# Tuning a nanobody against a helical protein surface

The target, twitching motility protein from Formicidae (possibly a single domain of it): MSKEIETKIVVSAELRKLLIEQSTAIATLKRVLINFKKLPKTNQTLPKITGRLTNLEDQWKTCQALHVRILQTVTAEEEKTIPYLVEEEFFTAEDAYLEAADYIRDEIG

The starting nanobody: QVQLQESGGGLVQAGGSLRLSCAASGSISSNDLVGWYRQAPGKQREFVAISYEGKTVQAGSVKGRFTISRDNAKNTVYLQMNSLEPEDTAVYYCNVLNPKGSYWGQGTQVTVSA

Residues are numbered sequentially along each chain, without an antibody numbering scheme. The site is mostly helical, with hydrophobic patches at V68 and L71 and at F90 and F91, and acidic residues nearby.

The nanobody's CDR2 meets the first patch through I50, Y52 and V57, with help from framework F47. At the second, its framework residues Y37 and W104 rest against F91, and L97 of CDR3 against F90. Binder R45 forms a salt bridge with target E88, and binder S102 hydrogen-bonds to target E94.

All structures and changes in binding described here are predicted by computation, and none is measured.

## Trial 1: L33->Y and G101->K

With L33->Y in CDR1 and G101->K in CDR3, predicted affinity falls. L33 only grazes target Q64, H67, V68 and F90, and G101 brushes target L98. The variant has no reliable bound arrangement. Both swaps add bulk, so crowding is possible, but their effects cannot be separated. The starting sequence remains the best design so far.

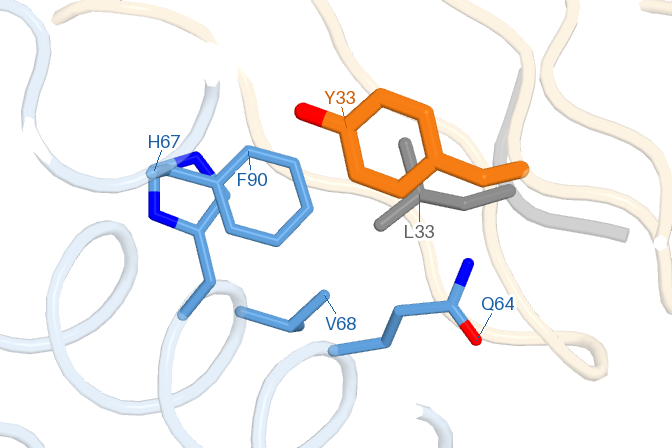
L33->Y beside target Q64, H67, V68 and F90, with the old side chain gray, the new one orange and target residues blue. Each close-up shows one of several predicted models, with close polar atoms joined by dashes; some don't hold up in repeat predictions, and the text doesn't count them.

## Trial 2: Y52->H

The single CDR2 swap Y52->H has a strongly negative predicted effect. Tyrosine lies across target Q64, A65 and V68, whereas histidine leaves the binder's placement uncertain. Its smaller, more polar ring probably covers this stretch of helix less well. The tyrosine stays.

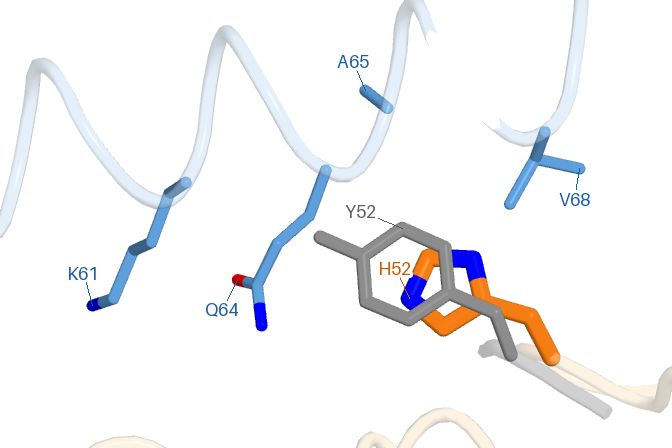
Y52->H near target K61, Q64, A65 and V68.

## Trial 3: Y52->E, N98->Y and S102->N

Combining Y52->E, N98->Y and S102->N makes predicted affinity decrease sharply. The swaps replace the ring over target V68 with a charge, alter the hydrogen-bond partner of target E94, and enlarge binder residue 98, which had no consistent contact. No dependable complex emerges. Given trial 2, losing the tyrosine could be explanation enough.

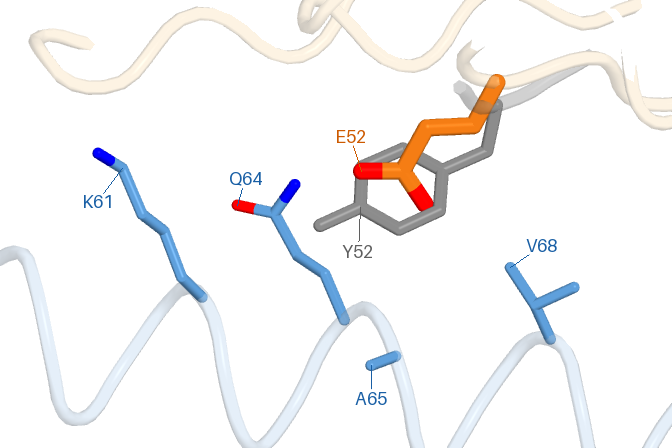
Y52->E, laid onto the earlier pose, with target K61, Q64, A65 and V68.

## Trial 4: Y52->W and K55->Y

Y52->W and K55->Y, both in CDR2, bring a large fall in predicted affinity. K55 had only skimmed target Q72, and neither new ring can be placed with confidence. Tryptophan keeps position 52 aromatic but may be too broad for the space beside target A65, although the second swap could also be responsible.

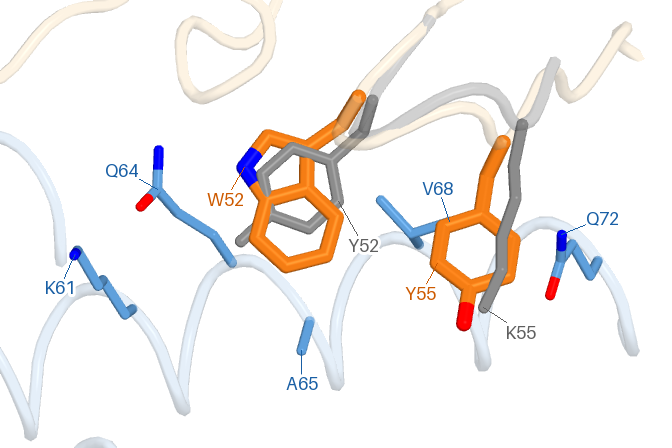
Y52->W and K55->Y with target Q64, A65, V68 and Q72.

## Trial 5: I50->T and N95->P

For I50->T together with N95->P, the predicted effect is heavily negative. I50 sits against target V68 and L71, while N95 just reaches target F91. The variant's docking is unresolved. Threonine brings a hydroxyl to a greasy patch, and proline may distort the backbone leading into CDR3.

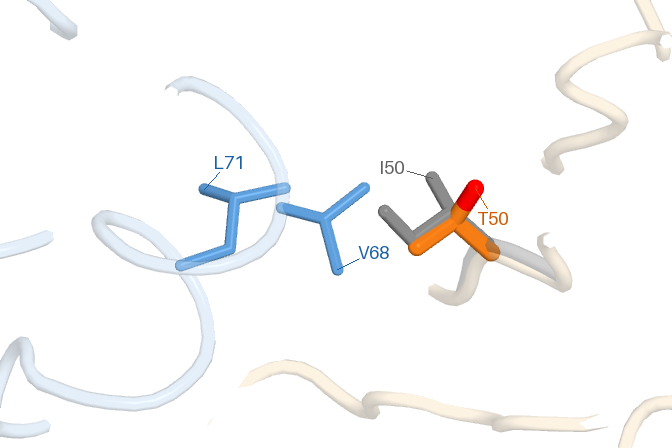
I50->T, superimposed on the earlier pose, facing target V68 and L71.

## Trial 6: Q58->K and K100->D

Predicted affinity decreases with Q58->K in CDR2 and K100->D in CDR3. Binder residue 58 is at the fringe of target E79 before and after. D100 keeps a faint contact with target L98 and adds another with target R105. Both new charges look complementary to their neighbors, yet neither forms a salt bridge, and the contacts do not explain the loss.

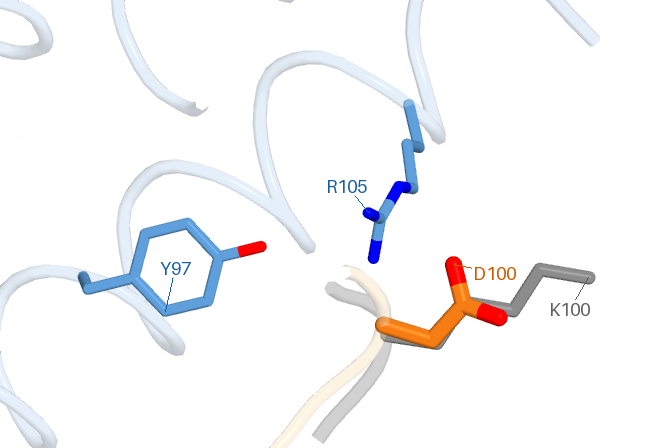
K100->D near target Y97 and R105.

## Trial 7: V57->E, L97->D and K100->R

When V57->E, L97->D and K100->R are made together, predicted affinity falls steeply. Binder V57 had packed against target L71 and Q72, and binder L97 against target F90 and E94, with K100 peripheral. The modelled complex is now unreliable. Burying carboxylates in place of hydrocarbon is costly, and D97 would also face the like charge of target E94, making the acidic swaps the likelier causes.

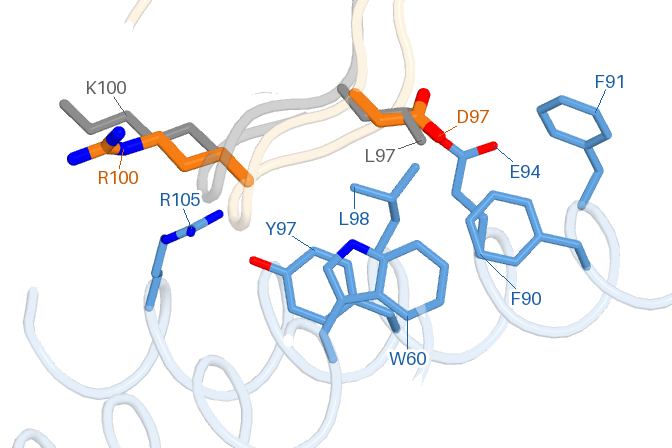
L97->D and K100->R, laid onto the earlier pose, with target F90, F91, E94 and R105.

## Trial 8: G101->A and S102->E

The neighboring swaps G101->A and S102->E have a large negative predicted effect. Serine had nestled against target E94 and hydrogen-bonded to it, while glycine lay at the edge of target L98. No clear binding mode remains. Repulsion between the new glutamate and E94 is plausible, though the alanine is not tested separately.

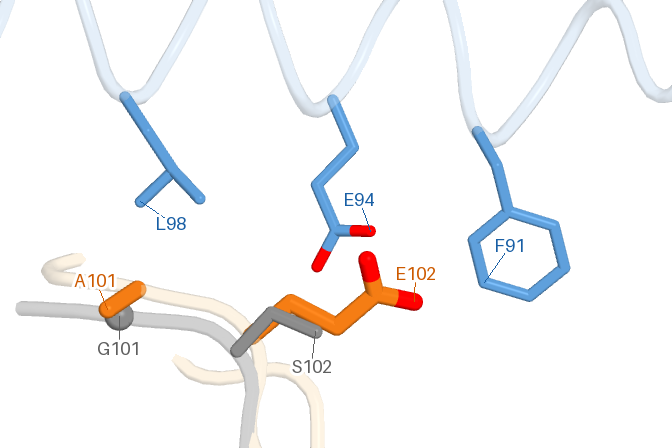
S102->E and G101->A, overlaid on the earlier pose, beside target F91, E94 and L98.

## Trial 9: L33->N, A59->N and K100->Q

Predicted affinity decreases greatly after L33->N, A59->N and K100->Q. The original residues make only glancing contacts: L33 around target Q64 and F90, A59 with target E79, and K100 with target L98. Even so, the variant cannot be positioned reliably. Those contacts offer little explanation, although asparagine at 33 may suit its partly hydrophobic surroundings poorly.

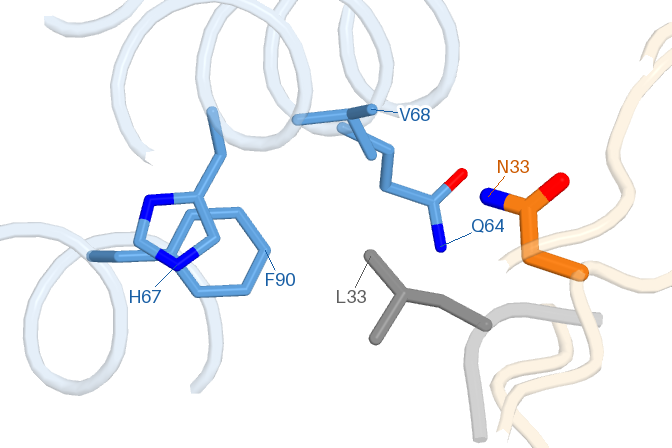
L33->N among target Q64, H67, V68 and F90.

## Trial 10: I50->P and N95->Q

Pairing I50->P with N95->Q causes a steep fall in predicted affinity. The isoleucine that met target V68 and L71 is gone, the amide near target F91 is longer, and the binding geometry becomes uncertain. Proline is nonpolar, but its shorter reach and missing backbone NH may disturb both the packing and the strand beneath it.

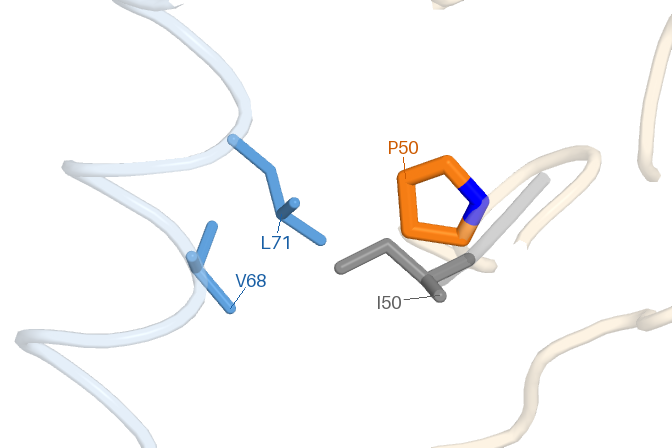
I50->P, set onto the earlier pose, opposite target V68 and L71.

## Trial 11: A59->F and L97->Y

With A59->F and L97->Y, the predicted effect is strongly negative. Aromatic rings replace an alanine lightly touching target E79 and a leucine fitted against target F90 and E94. No convincing complex results. A rigid ring may not fit where leucine did, but either swap could be the obstacle.

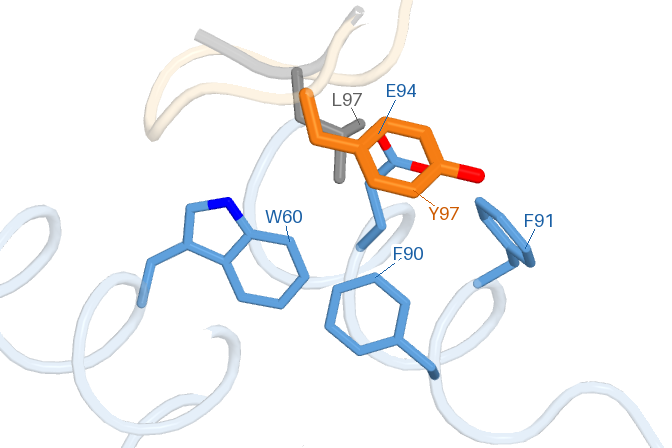
L97->Y, laid onto the earlier pose, with target W60, F90, F91 and E94.

## Trial 12: L33->D, Y52->F and S102->T

L33->D, Y52->F and S102->T together make predicted affinity fall a long way. The last two are conservative changes at the contacts with target V68 and E94 respectively, while the first puts a charge near target F90. The binder's placement is again doubtful, so this trial cannot show whether Y52 needs its hydroxyl. The starting sequence is still the best design so far.

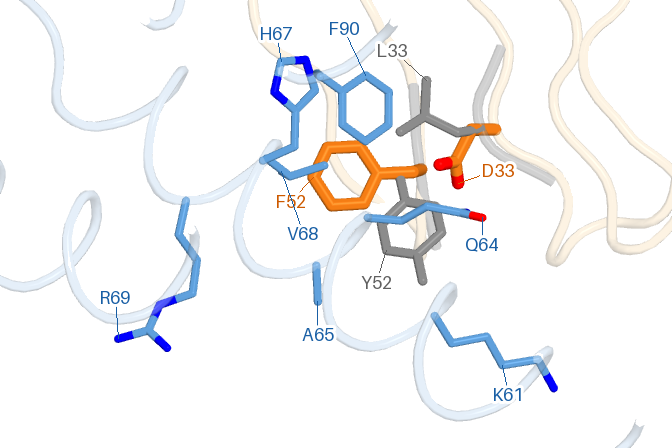
Y52->F and L33->D, overlaid on the earlier pose, near target Q64, A65, V68 and F90.

## Trial 13: K55->T

With K55->T alone, predicted affinity rises sharply. Lysine only skims target Q72, and threonine keeps that light contact while also brushing target V68. So small a contact change hardly explains the size of the gain. A short, uncharged side chain may sit more easily beside the hydrophobic patch, or may steady CDR2. This variant becomes the best design so far.

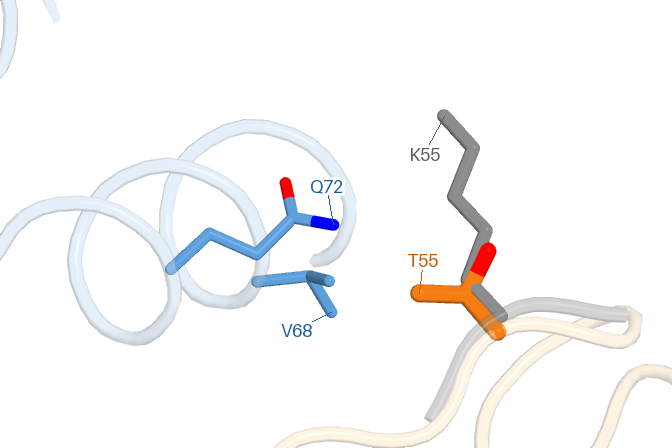
K55->T beside target V68 and Q72.

## Trial 14: L97->M and P99->L

On the T55 background, the CDR3 swaps L97->M and P99->L have a positive predicted effect. In that background, binder L97 meets target W60, F90 and E94. Methionine keeps F90 and E94 and trades W60 for F91, perhaps because its flexible chain can follow the aromatic surface.

Binder L99 retains proline's backbone hydrogen bond to target Y97, adds one to target R105, and packs against target E57 and K61. Elsewhere, binder L33 settles against target Q64, and binder Y52 gains packing on target A65. Broader coverage may explain the gain, though neither swap can take sole credit. Both are carried forward.

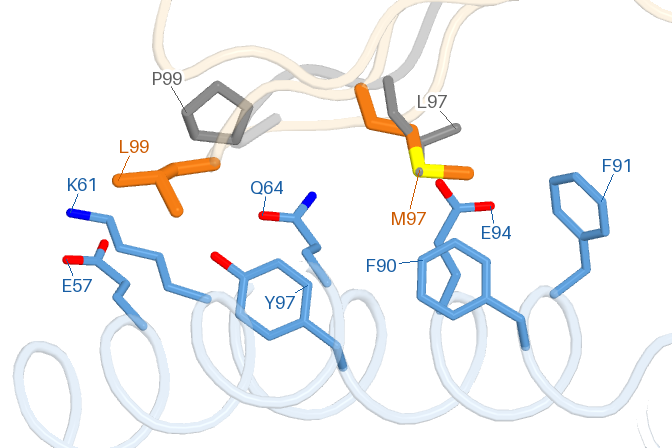
L97->M and P99->L with target E57, K61, F90, F91, E94 and Y97.

## Trial 15: I50->R

Introducing I50->R into the new best design so far brings a large decrease in predicted affinity. Isoleucine contacts target V68 and L71, while arginine yields no trustworthy arrangement. This isolated swap, consistent with the threonine and proline variants, suggests that the spot prefers a compact aliphatic side chain. I50 is retained.

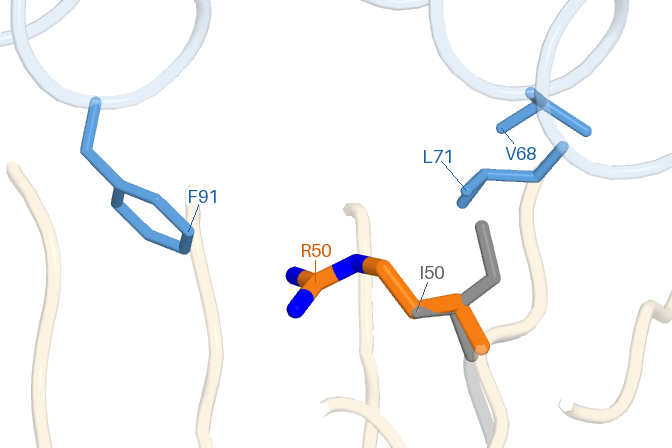
I50->R near target V68, L71 and F91.

## Trial 16: G101->S

G101->S leaves predicted affinity essentially unchanged. Serine, like glycine, makes only marginal contact with target L98. Glycine therefore seems dispensable here, which hints that S102->E was the more damaging swap in trial 8. With no clear gain, G101 stays.

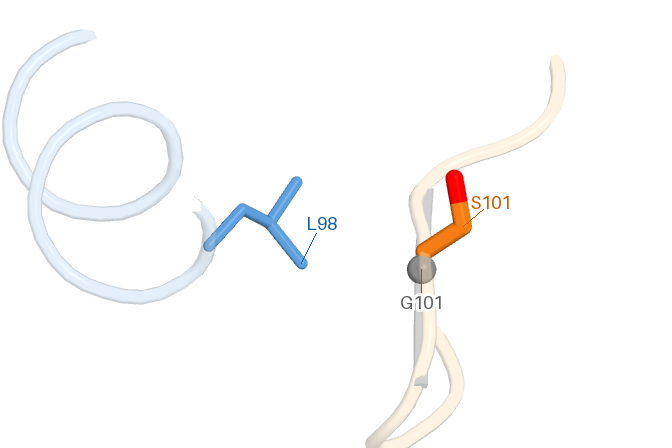
G101->S next to target L98.

## Trial 17: L33->M, N98->T and K100->R

Predicted affinity increases with L33->M, N98->T and K100->R. M33 packs against target Q64 and F90 as leucine did, and binder residue 98 still has no persistent contact. R100 turns a light touch on target R105 into packing, despite bringing positive charges together, while binder I50 loses its packing on target V68.

Arginine side chains can stack, which may offset their repulsion, but these mixed contacts do not identify the source of the gain. All three swaps are kept.

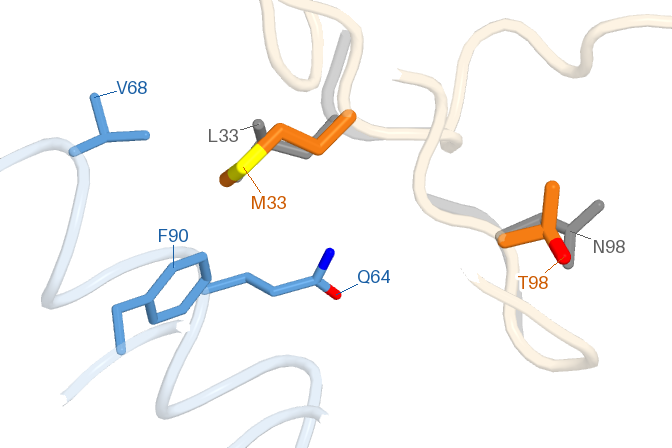
L33->M and N98->T with target Q64, V68 and F90.

## The resulting design

The best design overall comes from trial 17: QVQLQESGGGLVQAGGSLRLSCAASGSISSNDMVGWYRQAPGKQREFVAISYEGTTVQAGSVKGRFTISRDNAKNTVYLQMNSLEPEDTAVYYCNVMTLRGSYWGQGTQVTVSA

It carries L33->M, K55->T, L97->M, N98->T, P99->L and K100->R. Its predicted affinity is far higher than that of the starting nanobody, and its interface is modelled with confidence.

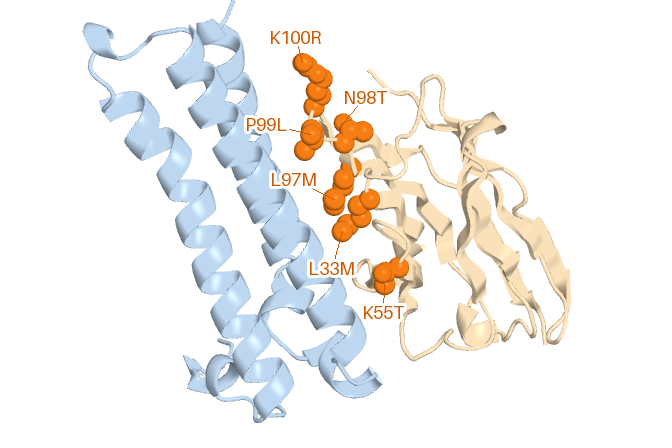
The whole final complex, with the target pale blue, the binder pale orange and side chains that differ from the start as orange spheres.

## What this target wants from a binder

Around target Q64, A65, V68 and L71, the predictions favor tyrosine at binder position 52 and nonpolar F47 and V57. They also favor keeping I50, although its packing loosens in the final model. At the edge of this patch, short, neutral T55 gives the clearest gain from a single swap.

Around target F90 and F91, they favor aromatic Y37 and W104 in the framework and flexible hydrophobic side chains, such as methionine, at binder positions 33 and 97. Binder L99 extends coverage toward target E57 and K61, though it is tested only alongside M97.

Polar anchors complete the modelled interface. Binder R45 and E46 form salt bridges with target E88 and K80 respectively, the backbone of binder G60 hydrogen-bonds to target E79, and the small hydroxyl side chain of S102 engages target E94.

The predictions most directly disfavor histidine at binder position 52 and arginine at 50. With less certainty, because the swaps come in groups, they argue against acids facing target E94 or the hydrophobic patches, proline at 50 or 95, and bulky rings at 33 or 97.